Designing a minibinder against a Pseudomonas ImmA/IrrE family metallo-endopeptidase

This site on an ImmA/IrrE family metallo-endopeptidase from Pseudomonas mixes nonpolar side chains with amides, charged groups and exposed loop backbone. A binder has to cover the greasy surface while finding partners for the polar groups it takes away from water.

The target sequence is: MSTYTASKALNEHWNGYLPVDPVYIANQYGIAVFAEKELDDVGASGDCYYDSKGRPVIRYNPYEAQTRQRFTIAHELGHILLGHIRPGERAHRDPKRSYDSFYERPMERQANDFAAQLLMPETVVRMAAKQNPNLRELAYEFNVSMDAIGYRTQNLGVSIW

The starting binder, of 63 residues, is: SEAKREHKAAIRAYLNGKITFDEYIDEARRIMRKYGVSLEVVEFIAKAPSAEVKAILRLILKA

Predicted starting complex, target first:
């Protein structure tokens, strides 16, 4: 579900140049993306919601590393495109709803899977790693953190150096 | 190699809009059979999601 939805977004709005631009893709769906400094005050990386006119919005923490901001934007885009939030909802997650974490874990996992496929498409990663199995160079090429591409290649079973 | 050079030329023709994807695949298969090279990569590309195909082909051009 999540990887299919990410692949569909890429098919509709990605021109095939690395790195993938998640802001551009979000904009093609009519989703506004804004930096929000107050997210840092509460230790949050981002959120998403529908505004008063029913328009979807993504906010991200501009004080975090750019690779983290990119992953956050892709993650929140996943929540919107997967239908995890609906018009009239302020935020897709509430940190204070720990008693609901059992039901929210699949949505977070799905959003992470969406972001991984969007920013690091499986077939492209496999080809790139086959040509150059250098983790740092792959992180640079996909414009993601070393941790993100490391988890991706490990999950895909791709050999790296 | 000559197979690699001919394959890259086919890739460029597709990315530049001179031939269709199906025409690219047919030409790539012809090249691989002509030089006795495995078709595995070409058949993988033929089944890949369309947006990822262009990225894969650009990676092949860089190699």
């Amino acid at each position: 579900m999540s990887t299919y939805t990410a692949s569909k977004a890429l098919n509709e709005h990605w021109n095939g140049y690395l790195p993938v631009d998640p802001v551009y893709i979000a904009n093609q769906y009519g989703i506004a993306v804004f930096a929000e400094k107050e997210l840092d005050d509460v230790g949050a990386s981002g959120d998403c919601y529908y505004d008063s006119k029913g328009r979807p919005v993504i906010r991200y923490n501009p004080y975090e590393a750019q690779t983290r901001q990119r992953f956050t934007i892709a993650h929140e885009l996943g929540h919107i495109l997967l239908g995890h939030i609906r018009p009239g909802e302020r935020a897709h997650r509430d940190p204070k709803r720990s008693y609901d974490s059992f039901y929210e874990r699949p949505m977070e996992r799905q959003a992470n899977d969406f972001a991984a496929q969007l920013l690091m498409p499986e077939t492209v990663v496999r080809m790139a790693a086959k040509q150059n199995p250098n983790l740092r160079e792959l992180a640079y090429e996909f414009n993601v953190s070393m941790d993100a591409i490391g988890y991706r290649t490990q999950n895909l079973g791709v050999s790296i150096w | 190699s000559e197979a690699k050079r001919e394959h890259k030329a086919a890739i460029r023709a597709y990315l530049n809009g001179k031939i269709t994807f199906d025409e690219y695949i047919d030409e790539a298969r012809r090249i691989m059979r002509k030089y006795g090279v495995s078709l595995e990569v070409v058949e993988f590309i033929a089944k890949a999601p369309s947006a990822e195909v262009k990225a894969i082909l650009r990676l092949i051009l860089k190699a």

All structures and changes in binding described here are computed predictions, untested by experiment. The binder residues discussed lie between positions 40 and 63; all others belong to the target.

At the start, the binder's fourth helix makes most of the contacts. Ser50 and Ala51 meet the target at Asn11, Glu52 hydrogen-bonds to Gln117 and Thr123, and Ala55 and Arg58 face the loop from Trp14 to Tyr17. Ile56 and Leu59 cover the surface around Met127, and Lys62 pairs with Glu141. From the third helix, Phe44 rests against Thr123. Each variant is made from, and compared with, the best design so far, called the template.

1. Combining p.Ala51Met and p.Leu59Tyr gives a large predicted loss. In the template, Ala51 sits against target Leu10 and Asn11, and Leu59 against Met127 and Ala128. The variant cannot be placed reliably, so its contacts are unknown. Both replacements add bulk to the binding face, making crowding plausible, but neither can be blamed alone.

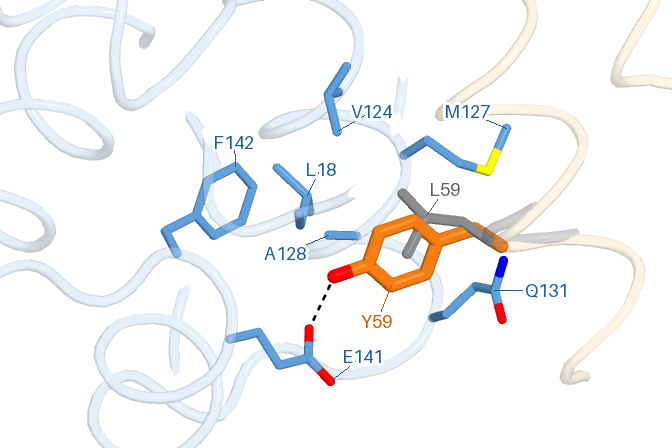
The p.Leu59Tyr replacement, with the old side chain gray, the new one orange and target residues, including Met127, Ala128 and Gln131, blue. These views use one predicted model apiece and draw its polar contacts as dashes; a bond that most other predictions lack is treated as absent in the text.

2. With p.Pro49His and p.Glu52Leu, predicted binding is sharply reduced. In the loop before the fourth helix, His49 hydrogen-bonds to target Asn11, which proline only grazes, but Ser50 loses its own bond there. Leu52 touches Thr123, giving up glutamate's hydrogen bonds and its contacts with Pro121 and Val124. Removing the carboxylate from its polar partners is a likely cost.

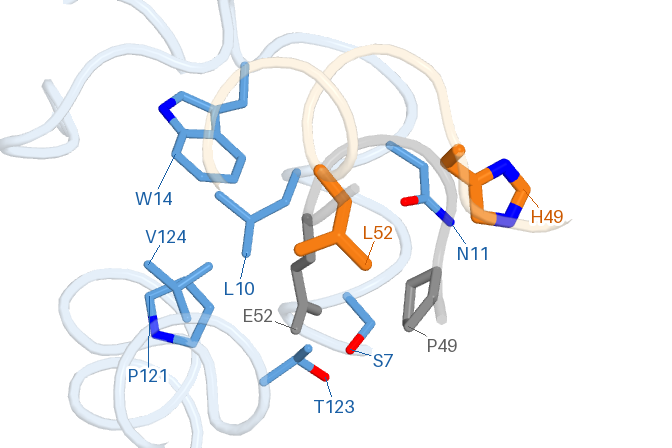
The p.Glu52Leu and p.Pro49His replacements with target Asn11, Pro121, Thr123 and Val124.

3. The replacement p.Ile60Ala is favored by the calculation and becomes part of the template. Either side chain, late in the fourth helix, only brushes target Met127 and Gln131. The new contacts come from the third helix, where Glu40 reaches Lys130 and Phe44 reaches Arg126 and Lys130. The smaller residue may let that helix settle differently against the target.

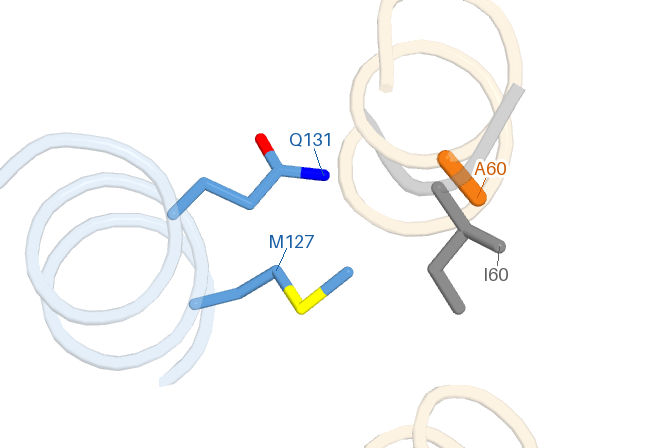
The p.Ile60Ala replacement beside target Met127 and Gln131.

4. A variant carrying p.Glu40Arg and p.Ala51Ile ranks far worse. The template's Glu40 forms a salt bridge with target Lys130, whereas arginine puts a positive charge beside that lysine. Ile51 keeps alanine's neighbors and adds Trp14, but the hydrogen bonds from Ser50 to Asn11 and Glu52 to Gln117 disappear. Charge repulsion and displacement by the branched side chain could both contribute.

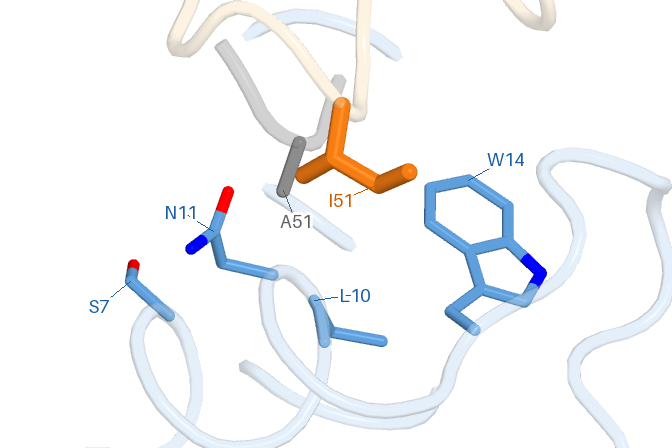
The p.Ala51Ile replacement among target Ser7, Leu10, Asn11 and Trp14.

5. Together, p.Val41Leu and p.Leu59Tyr are strongly disfavored by the calculation. Position 41, in the third helix, touches target Met127 before and after. Tyr59 extends to Leu18 and Glu141, but loses leucine's contact with Met127 and its backbone hydrogen bond to Gln131. The ring may fit poorly despite its longer reach, although its effect is not isolated here.

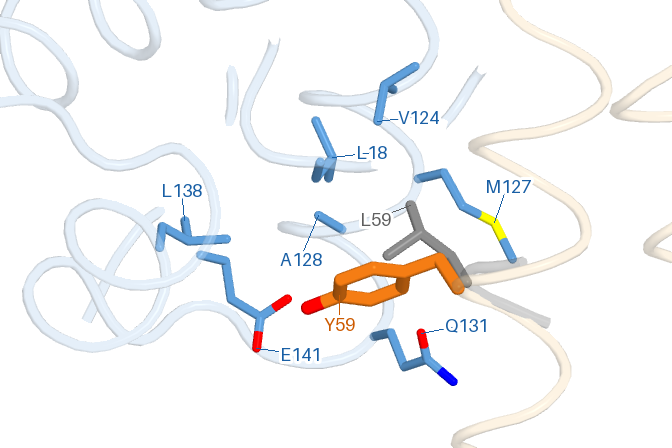
The p.Leu59Tyr replacement with target Leu18, Met127, Ala128, Gln131 and Glu141.

6. The variant with p.Ala51Leu and p.Ala60Lys is predicted to bind much more weakly. Leucine replaces a methyl group lying against target Leu10 and Asn11, and lysine introduces charge near Met127 and Gln131. No dependable bound arrangement emerges to explain the result. This is another loss involving a bulky residue at 51, which suggests limited room there.

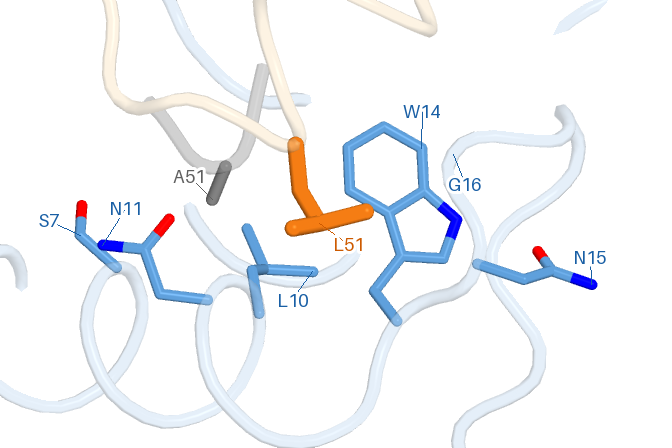
The p.Ala51Leu replacement near target Leu10, Asn11 and Trp14.

7. With p.Ala55Gly, predicted binding is essentially unchanged, and the template keeps alanine. Its methyl group, midway along the fourth helix, nestles against target Trp14, Gly16 and Val124, which glycine scarcely reaches. Meanwhile Lys54 meets Asn15, and Arg58 trades its hydrogen bond to the Gly16 backbone for one to Tyr17. These adjustments may offset the missing methyl.

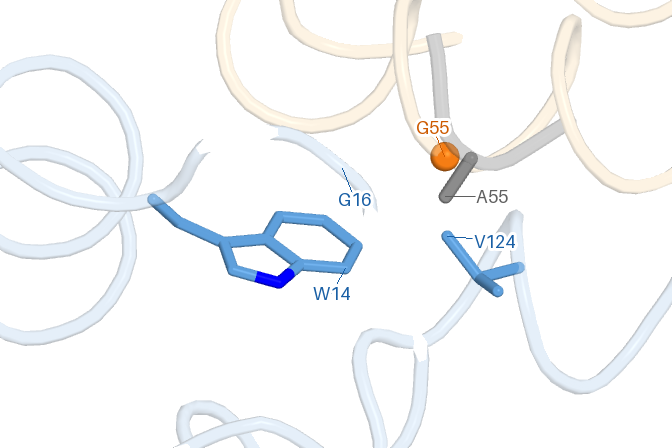
The p.Ala55Gly replacement facing target Trp14, Gly16 and Val124.

8. Pairing p.Ala51Ser with p.Ala60Ile yields a predicted gain, and this variant becomes the template. Ser51 lies against target Leu10 and Asn11 as alanine does. The restored Ile60 contacts Met127 and Pro49 meets Thr123, while Glu40 lets go of Lys130 and Val41 of Met127. Serine is now the only difference from the starting sequence. A small hydroxyl group may suit this partly polar spot, but no new hydrogen bond appears to account for the gain.

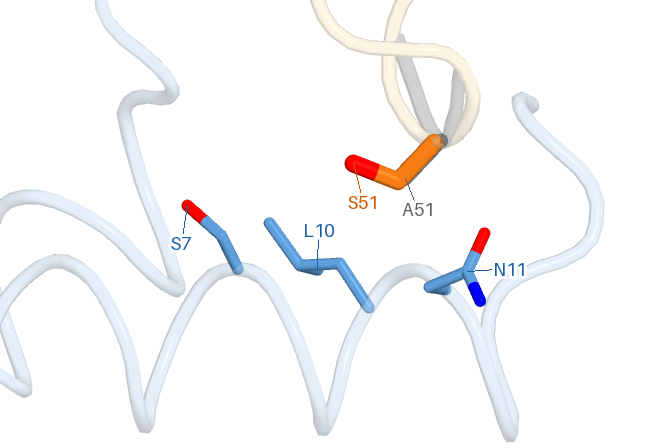
The p.Ala51Ser replacement beside target Ser7, Leu10 and Asn11.

9. The replacements p.Ser51Ala and p.Arg58Tyr bring a large predicted loss. Tyr58 stays against target Tyr17 but lacks arginine's hydrogen bonds to the backbone of Asn15 and Gly16. The binder appears to shift: residue 51 moves from Leu10 and Asn11 to Trp14, and Phe44 leaves Thr123, Arg126 and Met127. Arginine may help hold the helix in register, though serine is removed at the same time.

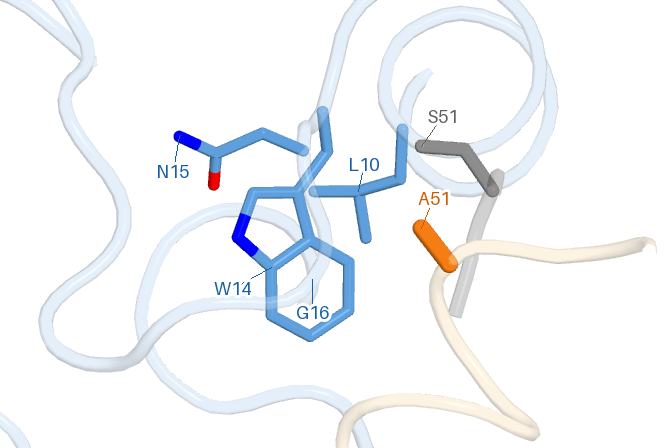
The p.Ser51Ala replacement, with the old binder superposed on the new pose, near target Leu10, Trp14, Asn15 and Gly16.

10. On its own, p.Phe44Ala ranks worse. The phenyl ring reaches from the third helix across target Thr123, Arg126 and Met127, whereas alanine makes no lasting contact. Pro49 also slips away from Thr123. The simplest reading is that the ring buries useful surface along this target helix.

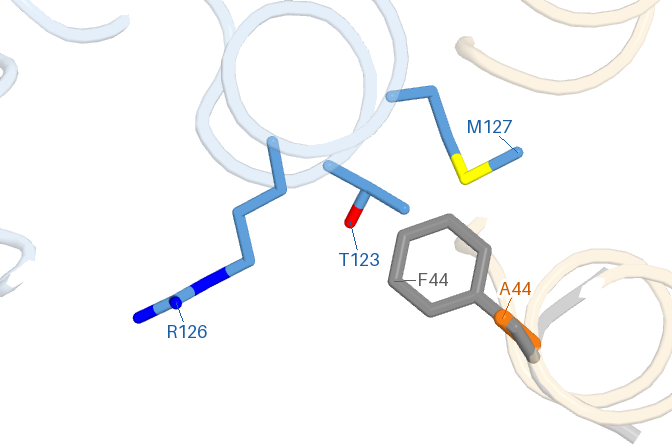
The p.Phe44Ala replacement opposite target Thr123, Arg126 and Met127.

11. Predicted binding is greatly reduced by p.Leu59Arg. Like leucine, arginine lies against target Met127 and Ala128, and it also hydrogen-bonds to Gln131 and forms a salt bridge with Glu141. Elsewhere, however, Phe44 loses Arg126 and Met127, and Glu52 loses its bond to Gln117. Accommodating a long, charged side chain on this nonpolar patch probably costs more than the salt bridge returns.

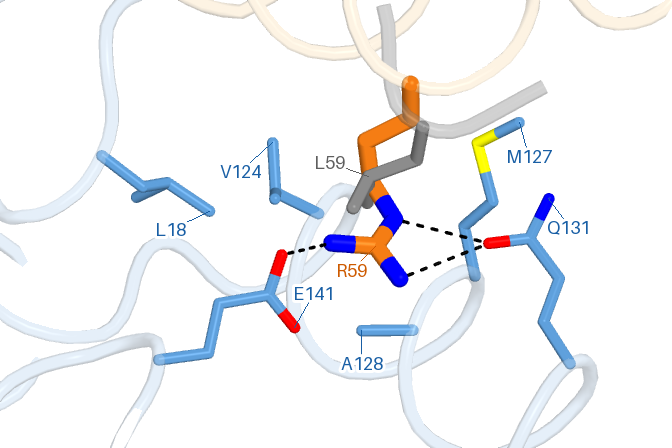
The p.Leu59Arg replacement with target Met127, Ala128, Gln131 and Glu141.

12. The combination of p.Ala48Thr and p.Glu52Phe is heavily disfavored by the calculation. Loop residue 48 goes from a glancing contact with target Thr123 to no persistent partner. Phe52 lies against Leu10 and Trp14, abandoning glutamate's hydrogen bonds to Gln117 and Thr123, and Ser50 releases Asn11. As in variant 2, a hydrophobic residue seems a poor substitute for the carboxylate, though both variants carry a second replacement.

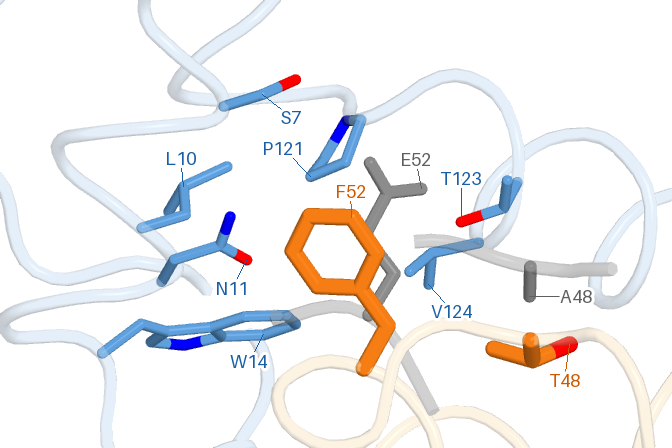
The p.Glu52Phe and p.Ala48Thr replacements with target Leu10, Trp14, Pro121 and Thr123.

13. At the binder's C-terminus, p.Ala63Lys produces a large predicted loss. Alanine hardly meets target Gln131, while lysine lies against it and hydrogen-bonds to its backbone. The bond between the Leu59 backbone and Gln131 is lost. Lysine may disrupt a better arrangement at the helix end, but this small exchange does not readily explain the size of the effect.

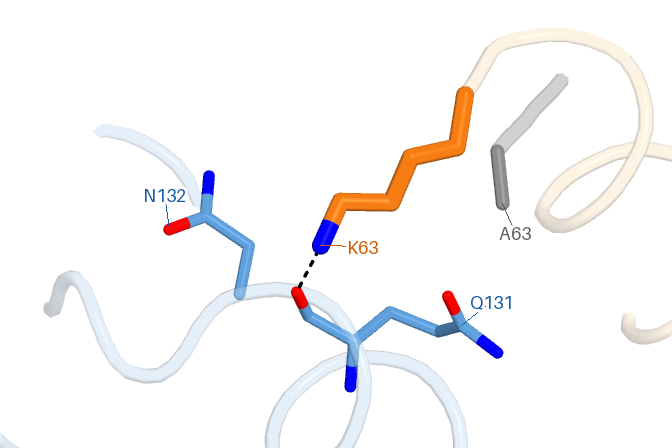
The p.Ala63Lys replacement beside target Gln131 and Asn132.

14. The p.Phe44Leu variant is predicted to bind more weakly. Leucine retains the ring's contacts with target Thr123 and Met127 but misses Arg126. Pro49 also leaves Thr123, and new contacts from Glu40, Val41 and Ala48 do not make up the difference. Taken with variant 10, this suggests that the broad aromatic ring matters beyond simple hydrophobicity.

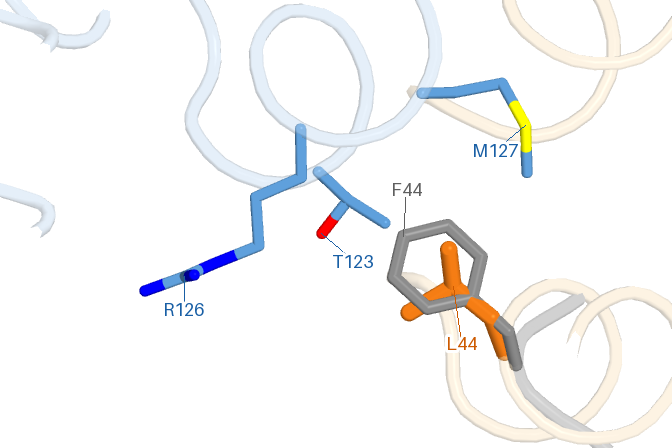
The p.Phe44Leu replacement opposite target Thr123, Arg126 and Met127.

15. With p.Ser51Gly and p.Leu59Pro, the design ranks far worse. Gly51 exchanges serine's contacts for a backbone hydrogen bond to target Asn11, while Ser50 loses its bond there. Pro59 withdraws from Met127 and Ala128 and only skims Gln131. Glycine is flexible and proline lacks a backbone amide hydrogen, so both may also destabilize the fourth helix.

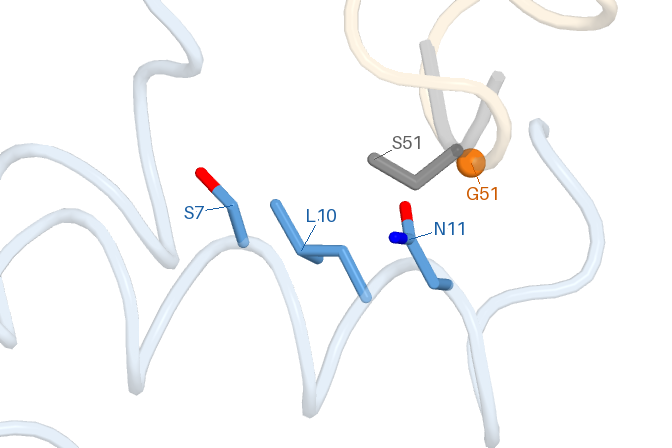
The p.Ser51Gly replacement beside target Ser7, Leu10 and Asn11.

16. Introducing p.Ala55Met and p.Ile60Phe reduces predicted binding substantially. Met55 adds target Tyr17 and Leu18 to alanine's contacts, and Phe60 touches Met127 as isoleucine does. Yet Glu52 loses a hydrogen bond to Thr123, gaining one to the Val124 backbone, and Phe44 loses Arg126. The added bulk may push the binder out of its preferred position.

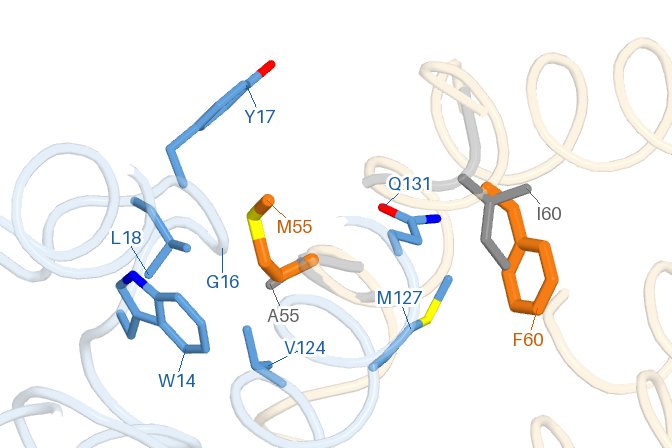
The p.Ala55Met and p.Ile60Phe replacements with target Trp14, Tyr17, Leu18, Val124 and Met127.

17. The pair p.Ala55Ser and p.Ile60Val gives a large predicted loss. Ser55 keeps alanine's contacts with target Trp14, Gly16 and Val124 and adds a hydrogen bond to the Gly16 backbone, while Val60 still touches Met127. These contacts leave the result unexplained. Burying a hydroxyl group could be costly, and both serine and valine are modest helix formers.

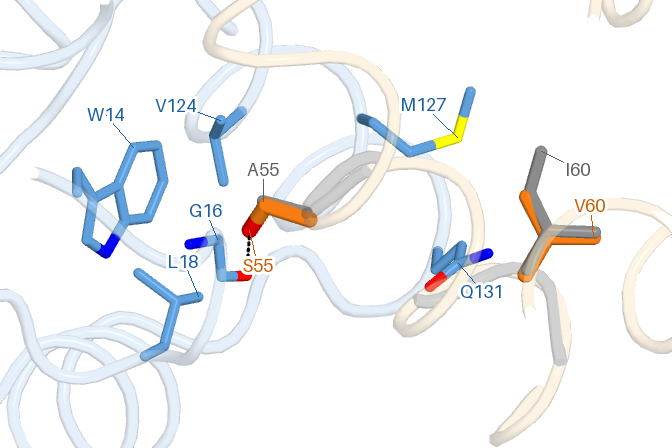
The p.Ala55Ser and p.Ile60Val replacements with target Trp14, Gly16, Val124 and Met127.

The best design overall is variant 8, which has a confidently modelled interface and ranks far better than the start. Because position 60 returns to isoleucine, that comparison isolates p.Ala51Ser as the source of the net predicted gain.

Its sequence is: SEAKREHKAAIRAYLNGKITFDEYIDEARRIMRKYGVSLEVVEFIAKAPSSEVKAILRLILKA

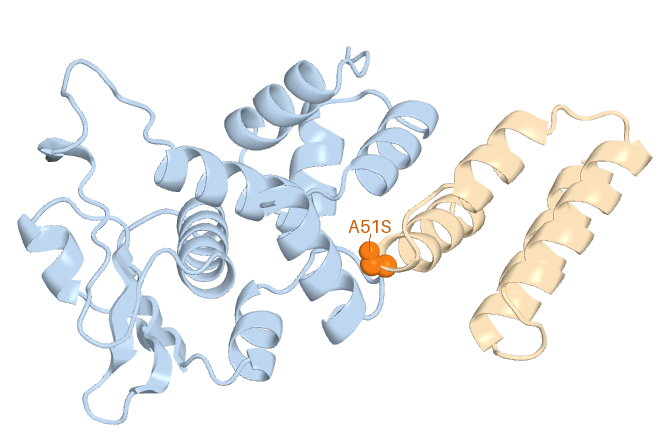
The whole final complex, with the target pale blue, the binder pale orange and the side chain changed by p.Ala51Ser as orange spheres.

For this target, the predictions favor a helix with polar anchors around a closely fitted nonpolar center. On the binder, they favor a small serine at 51 against Leu10 and Asn11, glutamate at 52 for Gln117 and Thr123, and arginine at 58 for the backbone of Asn15 and Gly16, although the evidence for 52 and 58 comes from paired replacements. The center is best served by alanine or glycine at 55, leucine at 59 against Met127 and Ala128, and phenylalanine at 44 spanning Thr123, Arg126 and Met127. Ser50, Ile56 and Lys62 also support the modelled interface but are never varied, and position 60 accommodates isoleucine or alanine.

The predictions argue against arginine at 59, lysine at 63 and trimming the ring at 44. With less certainty, they discourage bulk at 51 or 55, hydrophobic residues at 52, and tyrosine or proline at 59. An extra hydrogen bond or salt bridge often accompanies a predicted loss here, so any new contact should be weighed against those it displaces.